# Editing a helical minibinder against transcription elongation factor GreA

The starting design is an 84-residue, three-helix minibinder that lies with its first helix across the bacterial transcription elongation factor GreA.

Starting design: SEAERERRRRLEFYARKLAVAINDLQVPDEEELERLQDQLADIVRNKAHMSSDELERKLDELRRLIEEKQEEAERAREEAERRQ

Target sequence: MEEKKNILTYEGLRKYEDELHNLKVVKRQEVAQKIKEAREQGDLSENAEYDAAKDEQRDIEARIEELEKLLKNAEVVVEDEVDLEKINIGCRVRILDMEYNEEMEYKIVGSTEANSLKGKISNESPVGKALIGAKVGDIVEVETQAGTITYKVLEIQRSN

The two are predicted to dock like this:
């Protein structure tokens, strides 16, 4: 039975590890102190500050568990090992929309990190799939419901 | 005017970027995806009858919907992982 893997770039892994560290080292202690202070104020059955702090604690612990599971199943694409001549996951690419003569930049990422409106496009999306394997100067066509989009690959860069 | 033509061109490019974002969207319900695609197609079909302000408002509304679906998909994926 295959384990499900979360595909991450190095940057994505670092981001999640930093968040987990902050939650475990900083936020967990802060909320524990809030709970302690709320209890010292008296009647717990009607204490809104205590209830809010307990809710915050639950949210922190849930996020910690979520991140630990995500990182346990993480598979990192090592950007230094990719072919520098071809687009692959982990590359940052600059492309030209040939119809509108507009340049744009995307980082090719796994689906869990994808947000094309913020410049991160999934290697599994139609655009991402079409770009994988292309070289600088290539013309890449992508089918959309609004028609075919034609891109020219201008530049390929690595994150590191 | 020249400025107005440039604004219309940028709004048309904006619509193109939203088309790409919809195609990149990872939603479990194909009917939701089709509704977003249809909404964009309707905007594009009717753009000649819209002022630039109206076109921009329609595109901004669609952008918001796409962002909401992105967030919903992320939550659903996280929920499924927690359970199983």
């Amino acid at each position: 039975m295959e384990e499900k893997k979360n595909i991450l770039t190095y940057e994505g892994l670092r981001k999640y590890e930093d968040e987990l560290h902050n939650l475990k080292v900083v936020k967990r202690q802060e909320v524990a102190q809030k709970i302690k202070e709320a209890r010292e104020q008296g009647d717990l059955s009607e204490n809104a500050e205590y209830d809010a702090a307990k809710d915050e604690q639950r949210d922190i612990e849930a996020r910690i568990e979520e991140l630990e599971k995500l990182l346990k199943n993480a598979e990192v694409v090592v950007e230094d090992e990719v072919d520098l001549e071809k687009i692959n996951i982990g590359c940052r690419v600059r492309i030209l929309d040939m119809e509108y003569n507009e340049e744009m930049e995307y980082k090719i990422v796994g689906s869990t990190e994808a947000n094309s409106l913020k410049g991160k496009i999934s290697n599994e999306s139609p655009v991402g799939k079409a770009l994988i394997g292309a070289k600088v100067g290539d013309i890449v066509e992508v089918e959309t419901q609004a028609g075919t989009i034609t891109y020219k690959v201008l530049e390929i860069q690595r994150s590191n | 005017s020249e400025a107005e033509r440039e604004r219309r061109r940028r709004l048309e490019f904006y619509a193109r970027k939203l088309a790409v974002a919809i195609n990149d969207l990872q939603v479990p319900d194909e009917e939701e995806l089709e509704r977003l695609q249809d909404q964009l197609a309707d905007i594009v079909r009717n753009k000649a009858h819209m002022s630039s302000d109206e076109l921009e408002r329609k595109l901004d509304e669609l952008r918001r919907l796409i962002e909401e679906k992105q967030e919903e998909a992320e939550r659903a994926r996280e929920e499924a992982e927690r359970r199983q």

Early in helix 1, the binder's Arg9, Glu12, Phe13 and Arg16 gather around the target's Tyr100 and its acidic neighbours Asp97, Glu99 and Glu102. Farther along, binder Val20 and Asn23 meet target Val127 and Pro126, and binder Asp24 sits in a serine-rich patch. Helices 2 and 3 add contacts at the margins.

All structures here are modelled, and every effect on binding is a computational judgement of the predicted interface, not a measurement. Each candidate is made from the baseline, the best design so far, and compared with it. Edits are always in the binder, and residues numbered above 84 always belong to the target.

## 1. Asp24 to Leu, Glu81 to Gln

Asp24 hydrogen-bonds to the target's Ser122 backbone and lies against Ser116, Ile121 and Ser125. Glu81, in helix 3, has no lasting contact. Changing them to Leu and Gln is predicted to weaken binding.

Leu24 keeps only Ser116, and binder Val20 leaves Val127, although binder Glu67 gains Leu117. Leucine's side chain cannot hydrogen-bond, which probably suits this polar patch poorly.

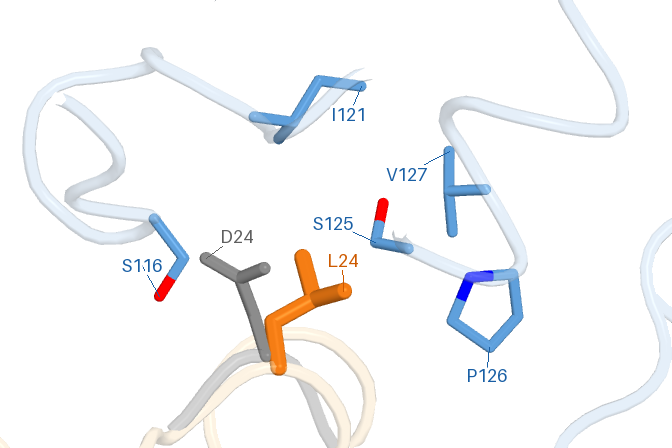
Asp24 to Leu near Ser116, Ile121 and Ser125, with the old side chain gray, the new one orange and target residues blue. These views use one predicted model apiece and draw its polar contacts as dashes; the text follows the consensus of the predictions, so the two can differ.

## 2. Arg9 to Pro, Phe13 to Tyr

Arg9 bonds to the Tyr100 backbone and forms a salt bridge with Glu102, while Phe13 rests on Asp97, Tyr100, Glu102 and Met104. The computed result for Pro9 with Tyr13 is weaker binding to the target.

Tyr13 keeps the ring's partners, but Pro9 only grazes Tyr100, and new contacts elsewhere do not compensate. The lost arginine bonds and proline's tendency to disturb helices are the likelier causes.

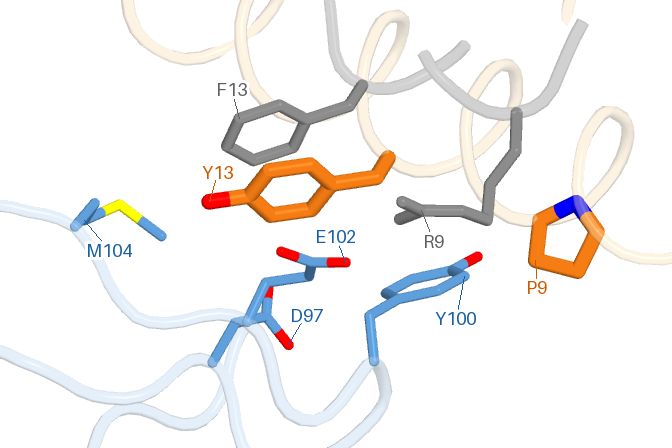
Phe13 to Tyr and Arg9 to Pro, with target Asp97, Tyr100, Glu102 and Met104.

## 3. Glu6 to Ala, Ile66 to Val, Arg77 to Lys

Glu6, in helix 1, has no regular partner on the target. In helix 3, Ile66 brushes Leu117 and Arg77 brushes Thr112. Versus the baseline, the candidate is predicted to bind better, and all three edits are carried forward.

Lys77 hydrogen-bonds to the Thr112 backbone, binder Ala19 settles on Thr144, and binder Asn23 bonds to Gln145. Binder Arg9 trades its Tyr100 bond and Glu102 salt bridge for a bond to the Glu99 backbone. Lysine may anchor helix 3, but its share cannot be separated from those of the other edits.

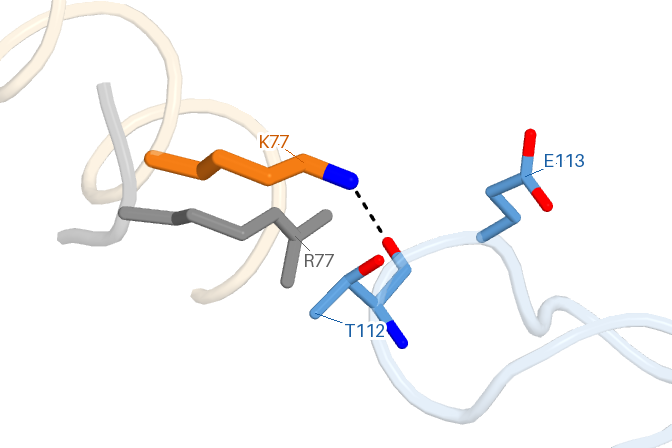
Arg77 to Lys beside target Thr112 and Glu113.

## 4. Arg9 to Leu, Asp24 to Thr, Gln70 to Trp

All three old residues make hydrogen bonds: Arg9 to the Glu99 backbone, Asp24 to the Ser122 backbone, and Gln70, in helix 3, to Asn115. The expectation is that these edits greatly weaken binding.

The binder can no longer be placed reliably, so its contacts are unknown. Disturbing three separate polar attachments at once may be more than the interface tolerates.

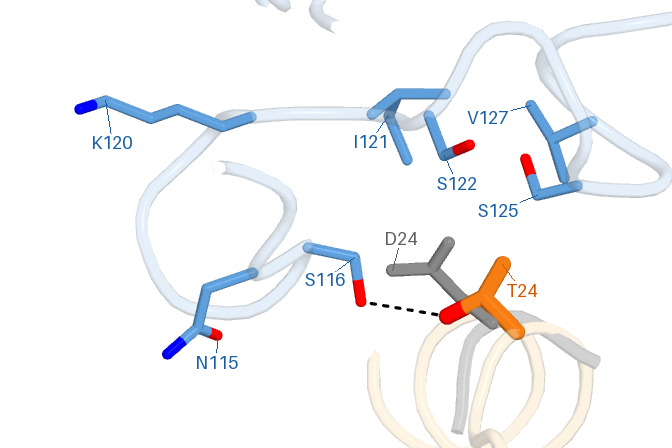
Asp24 to Thr among target Ser116, Ile121, Ser122 and Ser125.

## 5. Ala15 to Ile, Glu67 to Tyr

Ala15, in helix 1, is in faint contact with Ala146, as is Glu67, in helix 3, with Leu117. Introducing Ile and Tyr weakens predicted binding.

Tyr67 leans on Leu117 and Ile15 gains nothing, while binder Leu40 and Val44 lose Gln145 and Ala146. Added bulk at position 15 may hold helix 2 away from that target loop.

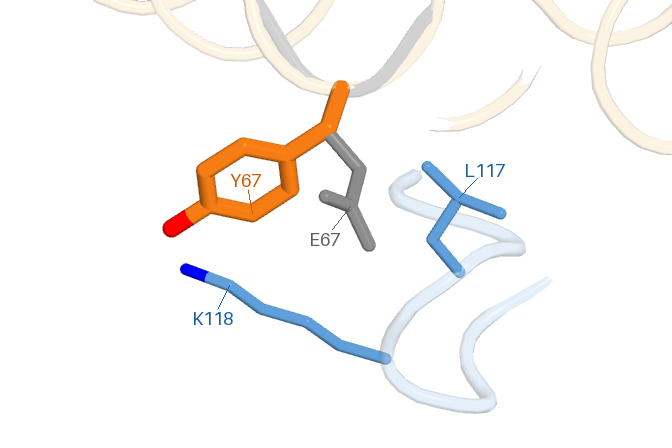
Glu67 to Tyr beside target Leu117 and Lys118.

## 6. Phe13 to Val, Ala15 to Trp

Phe13 covers Asp97, Tyr100, Glu102 and Met104, whereas Ala15 just reaches Ala146. For Val13 with Trp15, the computation gives much weaker binding to the target.

Trp15 lies against Ala146, but Val13 retains only Tyr100 and Glu102. Despite some gains nearby, binder Arg9 and Asn23 lose their hydrogen bonds. Valine is probably too small to replace the ring, and tryptophan may add crowding.

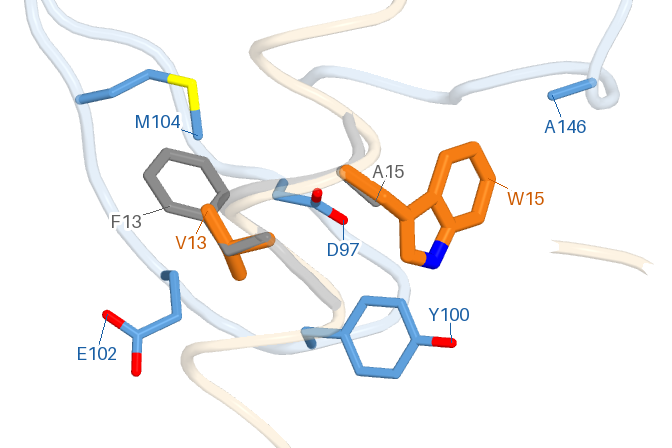
Phe13 to Val and Ala15 to Trp, with target Tyr100, Glu102, Met104 and Ala146.

## 7. Arg9 to Ile, Arg16 to Leu

Both arginines contact Tyr100, and Arg9 bonds to the Glu99 backbone. Arg16 also forms salt bridges with Asp97 and Glu99, bonds to the Thr148 backbone and touches Ile149. Relative to the baseline, the candidate is modelled to bind worse.

Both new residues keep Tyr100, and Leu16 also meets Ala146, Gly147 and Ile149. The arginines' polar bonds are gone, as is binder Lys77's bond to Thr112. Nonpolar contact seems an incomplete substitute for positive charge beside this acidic patch.

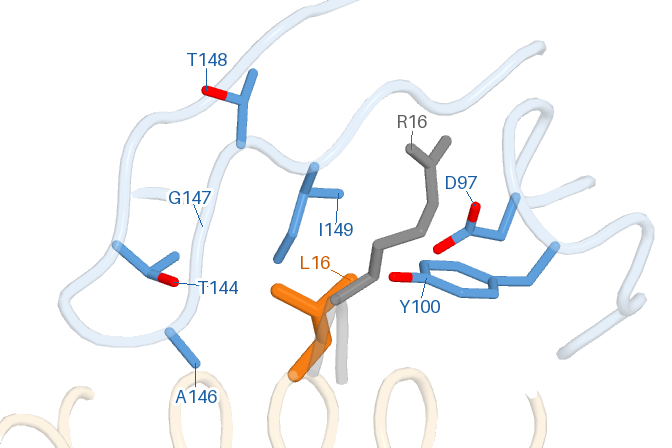
Arg16 to Leu with target Asp97, Tyr100, Ala146 and Ile149.

## 8. Ala19 to Gly, Val66 to Ile, Lys77 to Arg

Ala19 sits on Thr144, Val66 skims Leu117, and Lys77 bonds to the Thr112 backbone. The edits at 66 and 77 restore the starting residues. The three together are expected to weaken binding sharply.

No dependable binding position emerges. Glycine may loosen helix 1 while the reversions undo an earlier gain, though there are no contacts to confirm this.

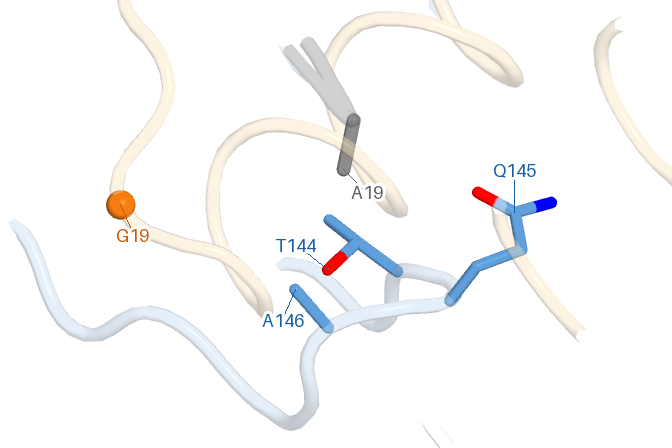
Ala19 to Gly near target Thr144, Gln145 and Ala146.

## 9. Arg16 to Pro, Ala41 to Ile, Arg63 to Pro

Arg16 pairs with Asp97 and Glu99. Ala41, in helix 2, lightly touches Gln145, and Arg63, in helix 3, grazes Leu117. These edits severely weaken predicted binding.

The arrangement of the complex becomes uncertain. Proline lacks the backbone NH that a helix needs, so two helices are probably damaged in addition to the loss of the salt bridges.

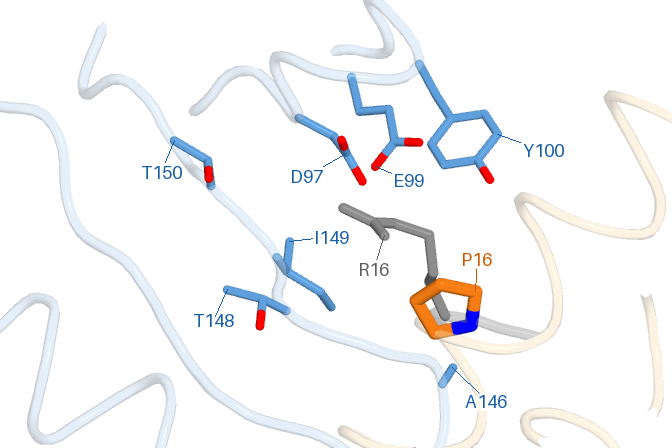
Arg16 to Pro with target Asp97, Glu99, Tyr100 and Ile149.

## 10. Ala15 to Glu, Ala41 to Leu, Gln70 to Ala

Ala15 and Ala41 lie at the fringes of Ala146 and Gln145, and Gln70 hydrogen-bonds to Asn115. The computed outcome is far weaker binding to the target.

The binder shifts. Glu15 and Leu41 find no stable partners, Ala70 scarcely reaches Asn115, and binder Ala19 and Asn23 lose Thr144, Pro126 and Gln145. Either the larger side chains or the missing hydrogen bond could drive the movement.

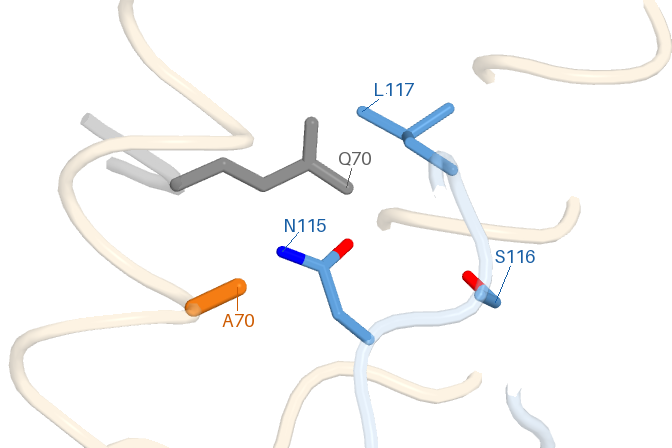
Gln70 to Ala beside target Asn115, Ser116 and Leu117.

## 11. Ala80 to Glu, Arg83 to Asp

Both residues lie at the end of helix 3, without persistent target contacts. Compared with the baseline, the candidate is predicted to bind about equally well, and it is not adopted.

Neither new acid engages GreA, which suggests that charge at this tip matters little.

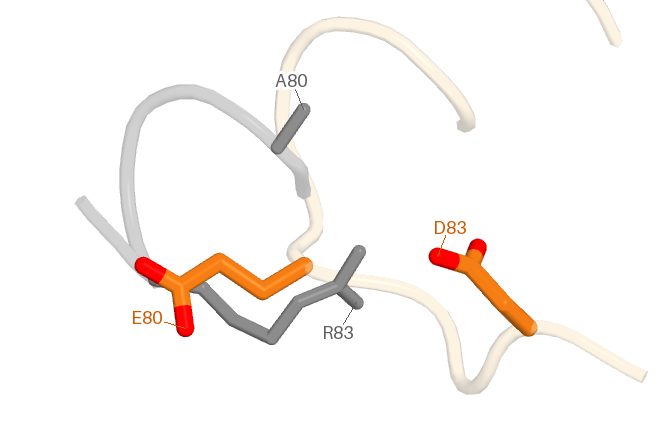
Ala80 to Glu and Arg83 to Asp, with no target residue close enough to draw.

## 12. Ala15 to Phe, Gln26 to Leu, Gln84 to Asn

Ala15 brushes Ala146, and Gln26, in the loop after helix 1, rests on Ser111. The terminal Gln84 grazes the target's Arg63 and Glu66. The prediction is that these edits weaken binding.

Phe15 contacts Ala146, but Leu26 hardly reaches Ser111 and Asn84 has no steady partner. Alongside some gains, binder Ala19 loses Thr144, Asn23 its Gln145 bond, and Asp24 its Ser116 contact. Bulk at position 15 may again disturb the fit against the Thr144 to Ala146 loop.

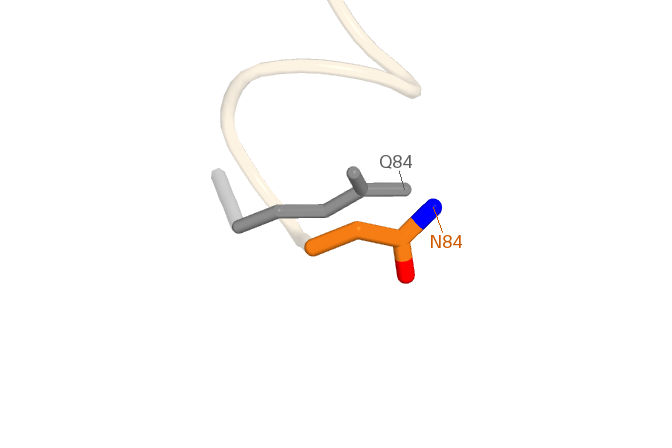
Gln84 to Asn, with no target residue near enough to show.

## 13. Arg16 to Gln, Ala19 to Gly, Gln26 to Pro

Arg16 bridges to Asp97 and Glu99, Ala19 meets Thr144, and Gln26 meets Ser111. Replacing all three greatly weakens modelled binding.

The binder has no trustworthy placement. Lost charge and a more flexible helix 1 are plausible reasons, but no single edit can be blamed.

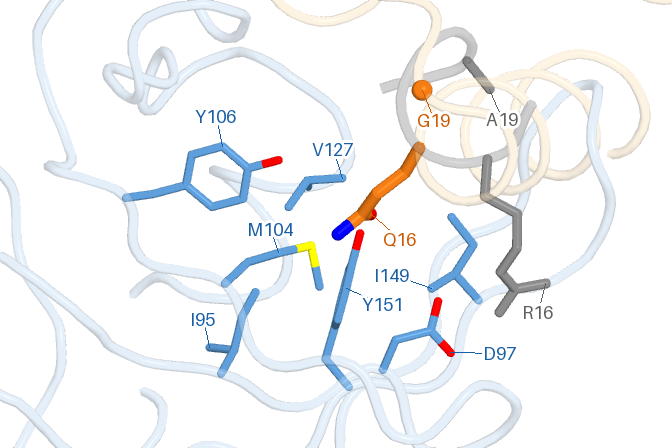
Arg16 to Gln and Ala19 to Gly, with target Asp97, Met104, Val127 and Ile149.

## 14. Asp24 to Met, Arg63 to Gln, Glu74 to Asp

Asp24 bonds to the Ser122 backbone. In helix 3, Arg63 skims Leu117 and Glu74 hydrogen-bonds to Asn115. Computation indicates much weaker binding to the target.

Met24 still touches Ser116, Ile121 and Ser125 but lacks the backbone bond. Gln63 disengages and Asp74 only grazes Asn115. Binder Glu12 loses its Tyr100 bond, and Ala21 and Gln26 leave Leu117 and Ser111. Filling the patch around position 24 without hydrogen bonding appears insufficient, though the other edits may contribute.

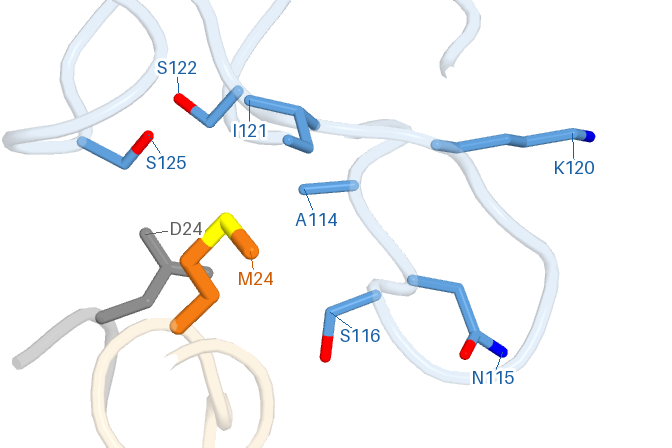
Asp24 to Met among target Ser116, Ile121, Ser122 and Ser125.

## 15. Phe13 to Lys, Asn23 to His, Asp24 to Tyr

Phe13 covers the surface around Tyr100 and Met104, Asn23 touches Pro126 and bonds to Gln145, and Asp24 bonds to Ser122. Against the baseline, the candidate is predicted to bind far worse.

No convincing docked arrangement results. The edits remove an aromatic contact and put rings where small polar residues fit, probably upsetting both ends of the helix 1 interface.

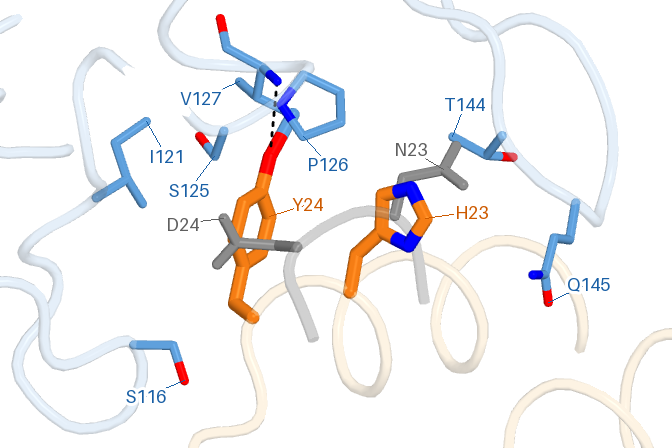
Asp24 to Tyr and Asn23 to His, with target Ser116, Ile121, Pro126 and Gln145.

## 16. Asp24 to Asn, Glu74 to Asp

Asp24 lies against Ser116, Ile121 and Ser125 and bonds to the Ser122 backbone, while Glu74 bonds to Asn115. These edits are expected to strengthen binding, and both enter the baseline.

Asn24 bonds to the backbones of Lys120 and Ser122 and keeps Ile121. Binder Gln26 gains Ala114, Ala21 loses Leu117, and Asp74 only brushes Asn115. Asparagine is about the size of aspartate but can donate hydrogen bonds as well as accept them. That is a plausible source of the gain, although neither edit is tested alone.

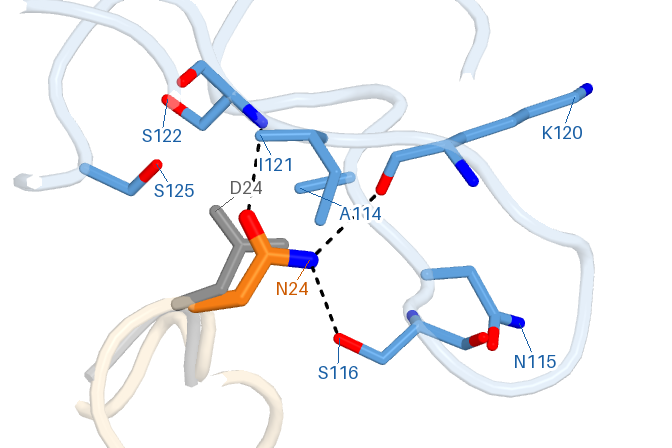
Asp24 to Asn among target Ser116, Lys120, Ile121 and Ser122.

## 17. Glu12 to Ile, Arg16 to Leu

Glu12 lies against Tyr100 and hydrogen-bonds to it, while Arg16 holds Asp97, Glu99 and the Thr148 backbone. Making both nonpolar is predicted to weaken binding severely.

The binder's position is left unresolved. Leu16 still allows a defined complex in candidate 7, so losing Glu12 may compound the damage, although the two candidates also differ elsewhere.

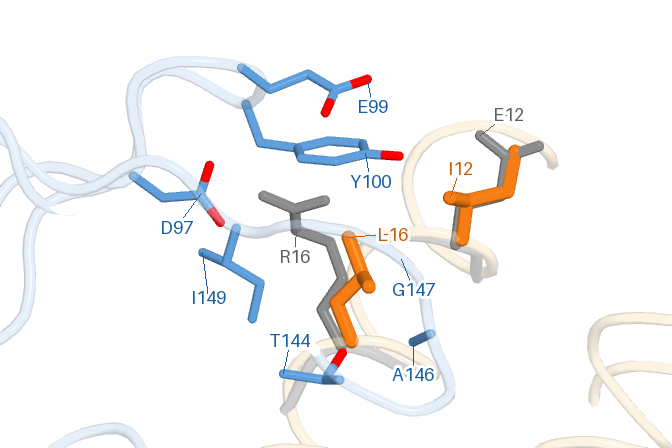
Arg16 to Leu and Glu12 to Ile, with target Asp97, Glu99, Tyr100 and Ile149.

## The resulting design and what GreA favors

Candidate 16 is the best overall, with far better predicted binding than the start and a confidently modelled interface. It carries Glu6 to Ala, Asp24 to Asn, Ile66 to Val, Glu74 to Asp and Arg77 to Lys.

Final sequence: SEAERARRRRLEFYARKLAVAINNLQVPDEEELERLQDQLADIVRNKAHMSSDELERKLDELRRLVEEKQEEADRAKEEAERRQ

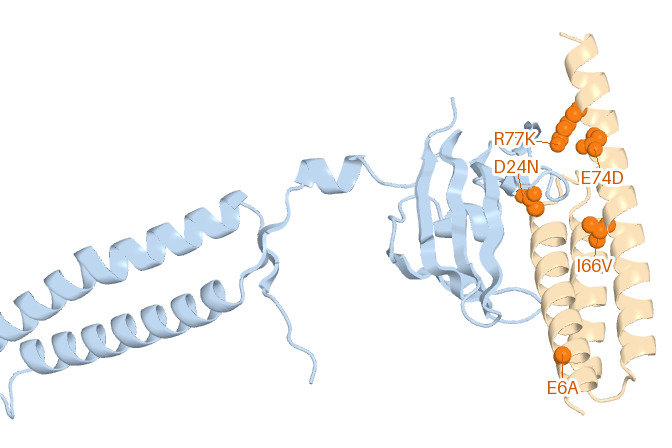
The whole final complex, with the target pale blue, the binder pale orange and side chains that differ from the start as orange spheres.

Because every candidate combines edits, the preferences at single positions are inferences. The predictions favor an interface carried by binder helix 1. Arg9 and Arg16 supply positive, hydrogen-bonding side chains beside the target's Asp97 and Glu99, Glu12 bonds to Tyr100, and Phe13 spreads an aromatic ring over Tyr100 and Met104. Alanine suits positions 15 and 19, while Val20 offers a nonpolar face to Val127 and Asn23 an amide to Gln145. Position 24 does best with a compact amide that bonds to the target backbone.

Support comes from binder Gln26 against Ser111 and Ala114, from Gln37, Leu40 and Val44 along Gln145 and Ala146, and from Gln70 and Lys77 at Asn115 and Thr112. The predictions argue against removing the charge at 16, enlarging 15, placing bulky or nonpolar side chains at 24, and introducing proline or glycine into the helices. Overall, they favor keeping well-placed polar bonds over trading them for hydrophobic bulk.